Side-chain recognition at the surface of an archaeal VOC domain

The target was a VOC domain-containing protein from a Euryarchaeota archaeon, possibly a single domain of it. Its partner was a 71-residue minibinder with two helices.

Target sequence: MAAPLGRLGYLYVGTADFKRDLEYYTQVLGATVLWNYNEFGANVAGLRLSEGPQYLLADHRPAPSCLPLFEVKDLKAAAKDLRARGWKPEGRSVEIPPGPCYVFKDPSGNPLGIFENARPGLVAEAFGGVRRRGKKR

Starting binder: NKEKEEIEKIIKILKKLIKIVKKLLKFVEKKEKNGDDDDLKKLKKILKIILKILYRMLFYVMWIFISFQFN

The predicted pose of the binder on its target:
């Protein structure tokens, strides 16, 4: 049985003080801000810390918390396979910018998610000038 | 949840607005090919800016929505 999870695409991290912690990531850890958006009630920033997943720093998430989001090739097929193995999502799928997503918890209550990269161009449409990786997924 | 329903409505509205602006942009691009018009070039630029703003709003709202699955 092949593992259904692909690459780790995102780590969704909660912050208790968005401005303070964004400064920590950028000034102390050397992160690059890929995009950010703040509206009445919530702040979210996409950060690049390394070659790995994109960090999402957000004050609408519990602090501390970390929600890893893993890419799968076909969300419906992956969900069917996972359910056959005893998996239960936290509800119906929702849309995140790259595509449809299920979130769930492990038996200890740690949150995780899986998503399909159905909209690889949405970041470019939203922010422009973000370089693609050089080949299409 | 009242906040979840409001966010879902916002997502639907943003998707509709994006479709409308893309349609208008296609129309302006067709007219631009038929003639070199400074007003059409300005309108195209404005529509591209509006489209970018709408995509940014959609991008943001989609990320916020994920939290309502847990809490």
């Amino acid at each position: 049985m092949a593992a259904p999870l692909g690459r780790l695409g995102y780590l969704y991290v909660g912050t208790a003080d968005f401005k303070r912690d964004l400064e920590y990531y950028t000034q102390v850890l050397g992160a690059t801000v890929l995009w950010n958006y703040n509206e009445f009630g919530a702040n979210v920033a996409g950060l690049r810390l390394s070659e790995g997943p994109q960090y999402l720093l957000a004050d609408h998430r519990p602090a501390p918390s970390c929600l890893p989001l893993f890419e799968v090739k076909d969300l419906k097929a992956a969900a069917k396979d996972l359910r056959a193995r005893g998996w239960k999502p936290e509800g119906r799928s929702v849309e995140i910018p790259p595509g449809p997503c299920y979130v769930f918890k492990d038996p200890s209550g740690n949150p995780l998610g899986i998503f399909e990269n159905a909209r690889p161009g949405l970041v470019a449409e939203a922010f422009g000038g973000v370089r693609r990786r050089g080949k299409k997924r | 949840n009242k906040e979840k329903e409001e966010i879902e409505k916002i997502i639907k509205i943003l998707k509709k607005l994006i479709k409308i602006v893309k349609k208008l942009l296609k129309f302006v691009e067709k007219k631009e090919k038929n003639g070199d018009d400074d007003d059409l070039k300005k309108l195209k630029k404005i529509l591209k800016i509006i489209l970018k703003i709408l995509y940014r709003m959609l991008f943001y709202v989609m990320w916020i929505f994920i939290s309502f699955q847990f809490n």

The target's site comprised strand residues such as Y12, W35, Y37, I96 and V103, the adjoining loops, and a helix bearing L122 to F127. The binder lay against it mainly through its second helix and tail. All structures were modelled, and every effect on binding was a prediction rather than a measurement. Each trial was compared with the parent, the best design up to that point.

1. The binder was changed by R56I, replacing an arginine that hydrogen-bonded to the backbone of target A126 and rested against A126 and F127. No net effect on binding was predicted, and the parent stayed. Isoleucine touched target Y37 and F127, so nonpolar contact may have offset the lost hydrogen bond.

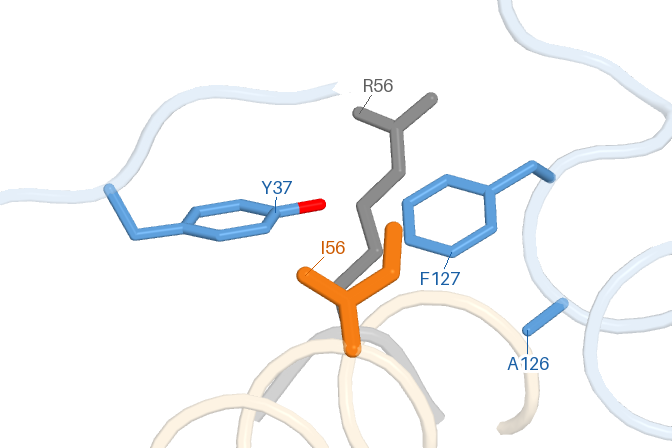
R56I beside target Y37, A126 and F127, with the old side chain gray, the new one orange and target residues blue. Each close-up shows one of several predicted models, with close polar atoms joined by dashes; the text follows the consensus of the predictions, so the two can differ.

2. W63Y replaced a tryptophan nestled among target Y10, Y12, W35, L56, L69, I96, P97 and P98, its backbone hydrogen-bonded to Y12. The mutation seemed to leave predicted affinity lower, and was dropped. The variant could not be placed reliably, perhaps because a smaller, more polar ring filled this hydrophobic pocket poorly.

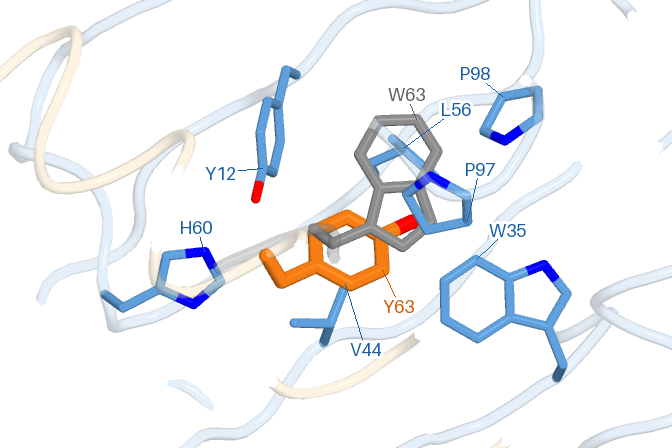
W63Y among target Y12, W35, L56 and P97.

3. E3I+I49N+N71Q altered binder residues that had no lasting contact with the target. With these applied, binding was expected to strengthen, and the variant became the parent. The new side chains made no lasting contact either, although binder R56 gained a contact with target Y37. The contacts did not explain the improvement, and no single mutation could be credited.

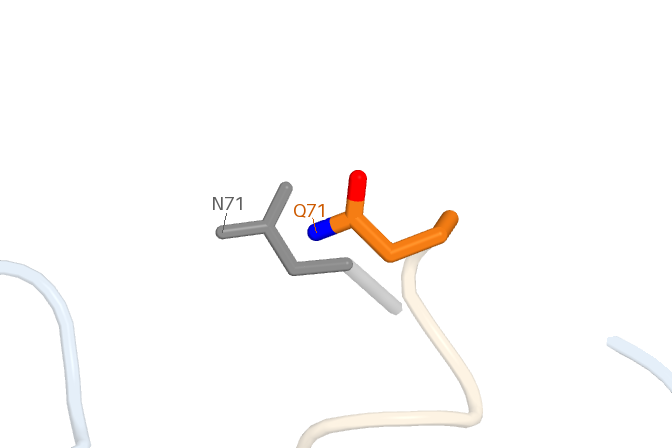
N71Q, with no target residue near enough to draw.

4. In K15M+M62K+Q69K, binder K15 had grazed target E95, and M62 had lain on target E95, I96 and P97. Binder Q69 had hydrogen-bonded to the backbone of target E90 and R92 and touched V94 and V103. The set pushed predicted binding sharply downward and was discarded. No dependable binding arrangement emerged. Placing charges against nonpolar surface was a plausible cause, though the mutations could not be separated.

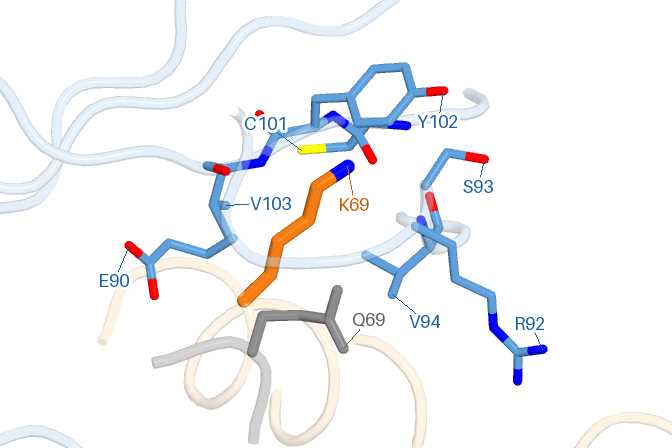
Q69K, laid onto the parent's pose, near target E90, R92, V94 and V103.

5. Q69L changed that same glutamine alone, removing the amide that reached the backbone of target E90 and R92. What followed was a predicted impairment, so glutamine stayed. The variant's placement was uncertain. Leucine could not form side-chain hydrogen bonds, which suggested that nonpolar contact alone was insufficient here.

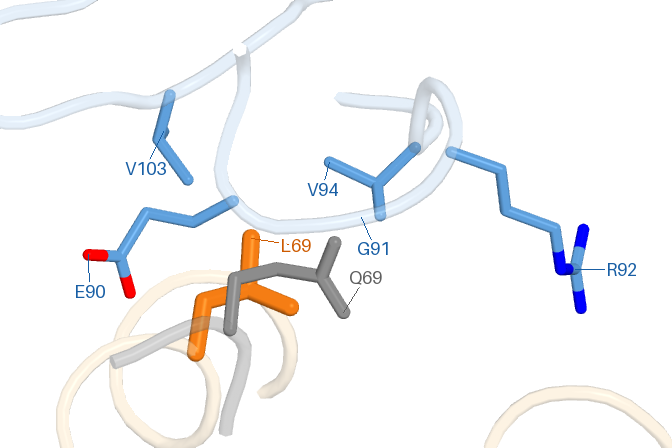
Q69L near target E90, R92, V94 and V103.

6. F59L+F65T+Q69R again replaced the glutamine. Binder F59 had contacted target P97, L122, V123, A126 and F127, while F65 had covered target V94. Modelled affinity came out lower, and the parent stood. Leucine kept the same partners, but threonine only brushed target V94 and E95. Arginine hydrogen-bonded to the backbone of target R92 and S93, yet brought its positive charge close to that of R92. Repulsion, reduced nonpolar surface or both may have been responsible.

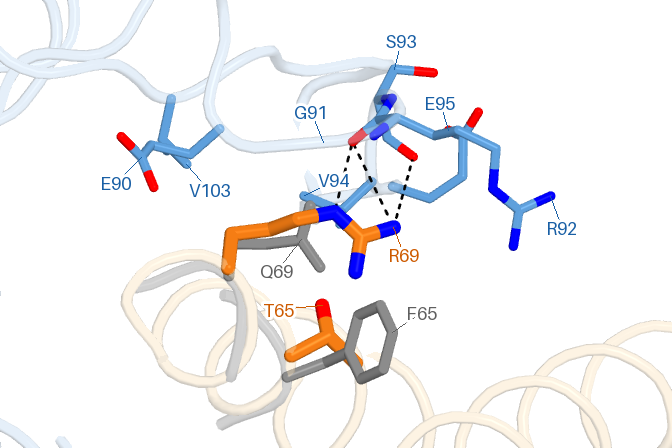
Q69R and F65T near target R92, S93, V94 and E95.

7. I53V+W63Y+F65A shrank binder residues that had, respectively, skimmed target Y37, filled the pocket at target Y12 and W35, and leaned on target V94. The association was expected to weaken, and the set was not kept. The model found no convincing fit. W63Y had already been unfavorable alone and could have accounted for the decline.

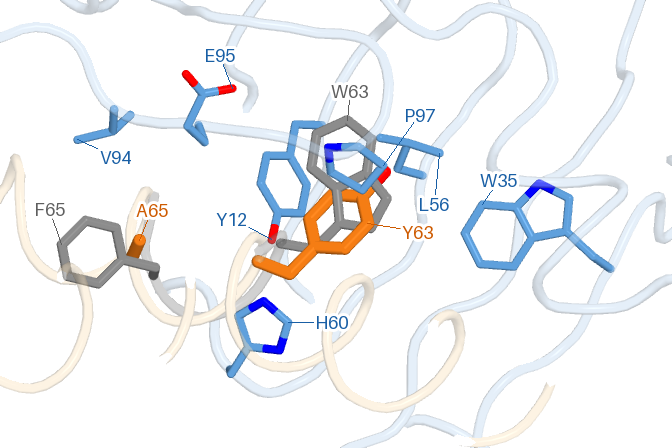
W63Y and F65A near target Y12, W35, V94 and P97.

8. K45Y replaced a lysine in the binder's second helix that had no persistent target contact. It moved predicted binding essentially nowhere, and the parent was retained. Tyrosine also found no partner, presumably because this position lay outside the interface.

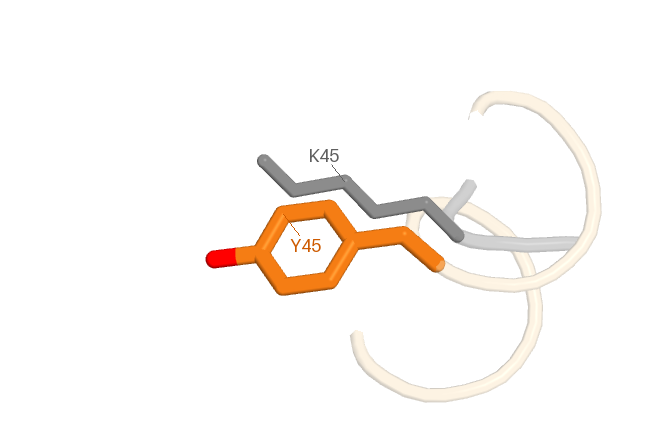
K45Y, with no target residue within drawing distance.

9. The binder was changed by Y60L. Its tyrosine had touched target Y37, E39, F40, A42 and V44 and hydrogen-bonded to the backbone of E39 and A42. The computed effect was negligible, so tyrosine remained. Leucine still reached target Y37, E39 and V44, suggesting that the hydrogen bonds were dispensable while nonpolar contact continued.

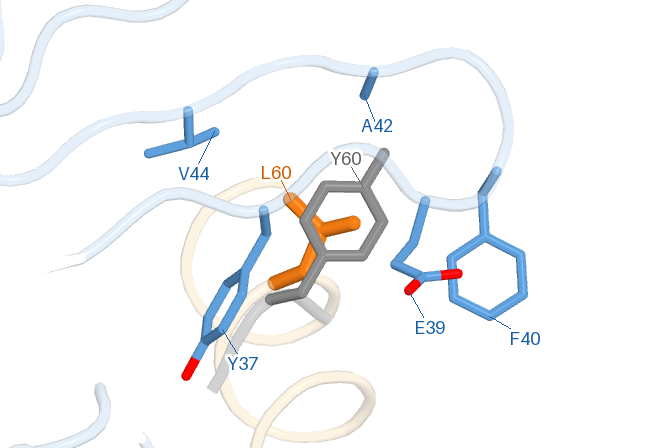
Y60L against target Y37, E39, F40, A42 and V44.

10. I66Y replaced an isoleucine seated among target Y12, L69, I96 and V103. It left predicted affinity far lower and was rejected. No trustworthy complex was obtained. This hydrophobic recess probably had too little room for a ring bearing a polar hydroxyl.

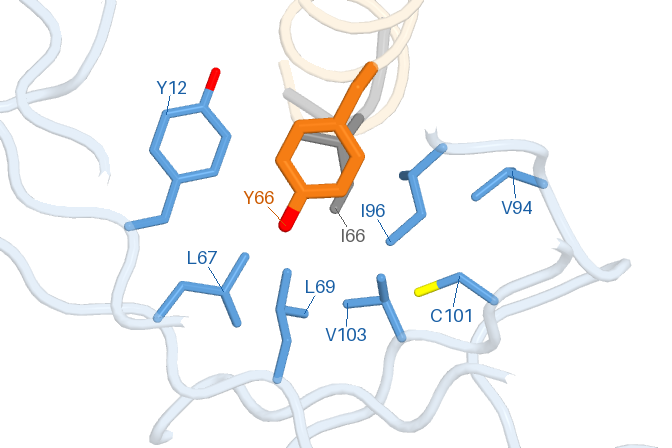
I66Y among target Y12, L69, I96 and V103.

11. F59Y+F65L+I66L changed that isoleucine along with the phenylalanines facing target P97 and the target helix (binder F59) and target V94 (binder F65). Binding was expected to persist about unchanged, and the parent continued. Tyrosine kept most of the old contacts and hydrogen-bonded to target W35 and Q54. Binder L65 lost touch with the target, while L66 held only target Y12 and I96. Gains and losses may have cancelled, but leucine at 66 appeared easier to accommodate than tyrosine.

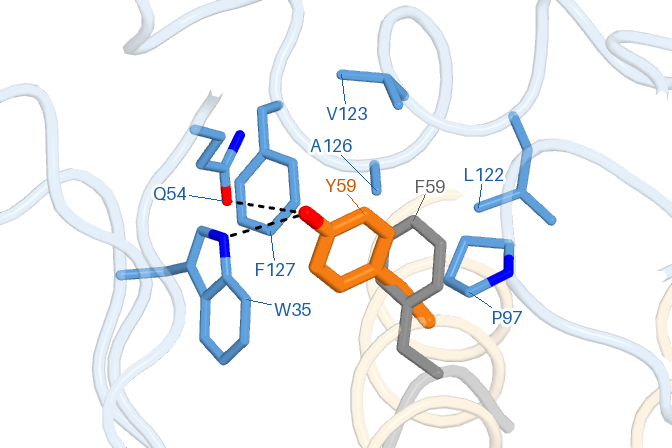
F59Y near target W35, Q54, P97 and F127.

12. I10K replaced an isoleucine in the binder's first helix that had no consistent target partner. It pushed predicted binding upward, and the variant became the parent. Lysine formed a salt bridge with target E39 and lay along E39 and F40. Binder E6 and I7 also met target F40, although the salt bridge from binder E8 to target R92 disappeared. Lysine likely suited this spot because it offered a hydrocarbon stem to the ring and a positive tip to the acid.

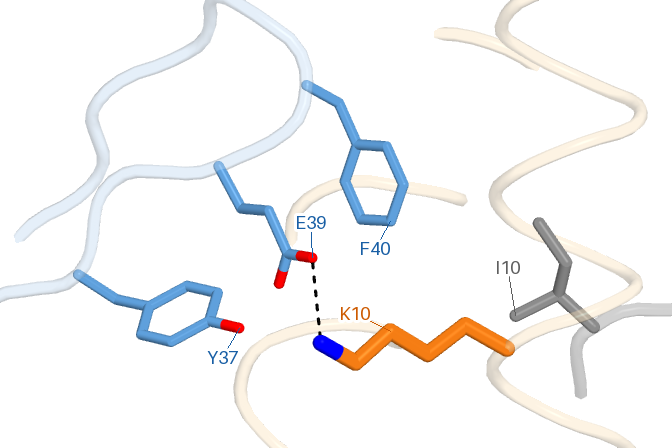
I10K near target Y37, E39 and F40.

13. The binder was changed by E6I+I7V+Q69R. In this parent, E6 and I7 touched target F40, and Q69 touched only target V94. An impairment was predicted, and the mutations were dropped. Each new residue kept the same partner, though binder K10 no longer lay against target E39. The contacts gave no clear cause, and Q69R, shared with trial 6, was never tested alone.

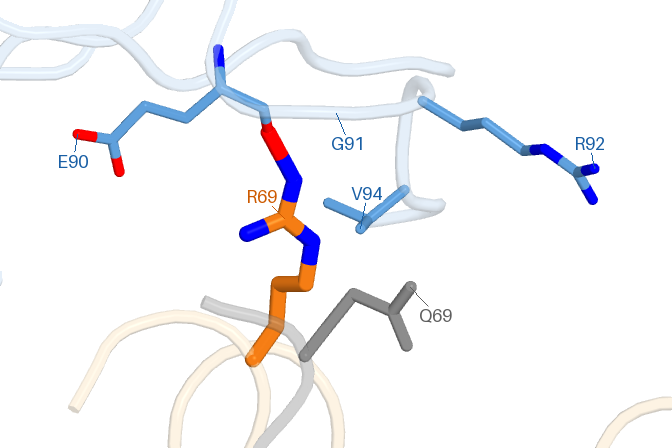
Q69R near target E90, G91, R92 and V94.

14. Y55D replaced a binder tyrosine resting on target L122. Affinity appeared far lower in the prediction, so tyrosine was kept. The variant settled into no reliable position. Aspartate probably gave up nonpolar coverage while setting a negative charge near target E125.

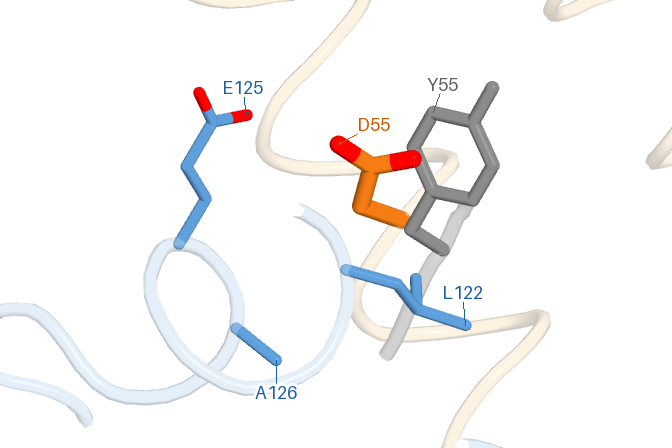
Y55D near target L122, E125 and A126.

15. K10Q replaced the binder lysine that paired with target E39 and lay along F40. With it applied, binding was expected to weaken, and lysine stayed. Glutamine still touched target F40 but lost E39. Since both neutral residues at this position fared worse than lysine, the charge pair was the likely advantage.

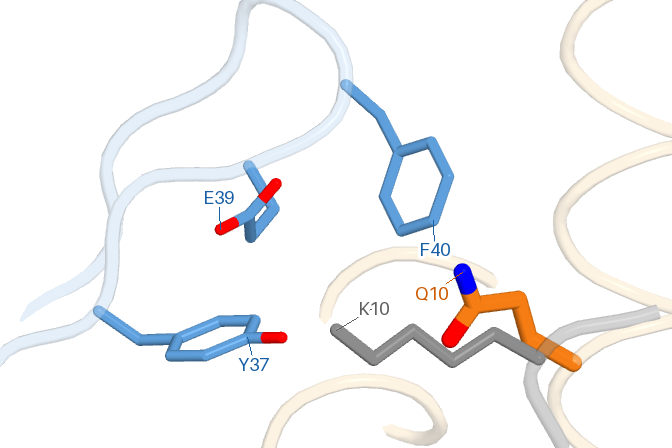
K10Q near target Y37, E39 and F40.

16. S67G removed the side chain of a binder serine that touched target R61. It pushed predicted binding upward and was adopted. The glycine backbone hydrogen-bonded to target R61, and binder Y55 shifted from target L122 to E125 and A126. Glycine's small size and flexibility may have let the end of the helix settle against the target's loop.

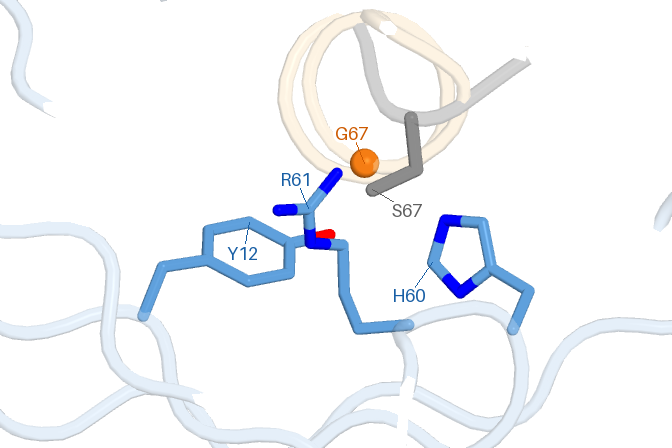
S67G near target Y12, H60 and R61.

The best design carried E3I+I10K+I49N+S67G+N71Q. It was predicted to bind far better than the starting design, with a confidently modelled interface.

Final binder: NKIKEEIEKKIKILKKLIKIVKKLLKFVEKKEKNGDDDDLKKLKKILKNILKILYRMLFYVMWIFIGFQFQ

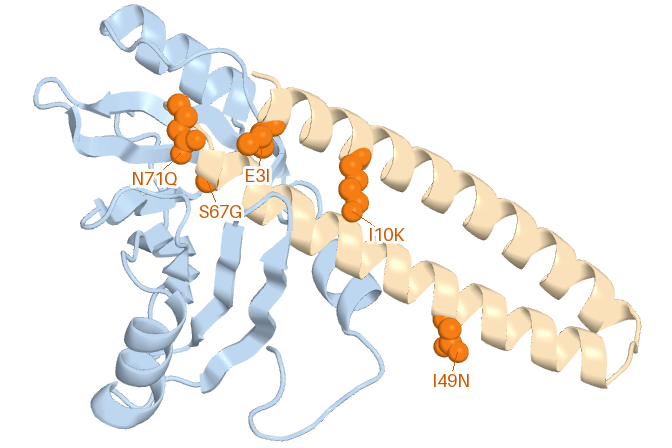
The final complex, with the target pale blue, the binder pale orange and side chains that differ from the start as orange spheres.

The predictions favored a hydrophobic core on the binder's second helix: tryptophan at 63 for the pocket lined by target Y12, W35 and P97, an aliphatic residue at 66 near target I96 and V103, and tyrosine at 55 against the target's helix. Binder F59, M62, F65 and F70 extended this surface, though none was tested alone. At the edges, the models preferred lysine at binder 10 for target E39 and F40, glycine at 67 beside target R61, and glutamine at 69. Binder positions 56 and 60 accepted aliphatic replacements without gain. The changes they disfavored were tyrosine at 63 or 66, aspartate at 55, loss of the positive charge at 10, and leucine at 69, with positive charges at 62 or 69 suspect only from combined mutations.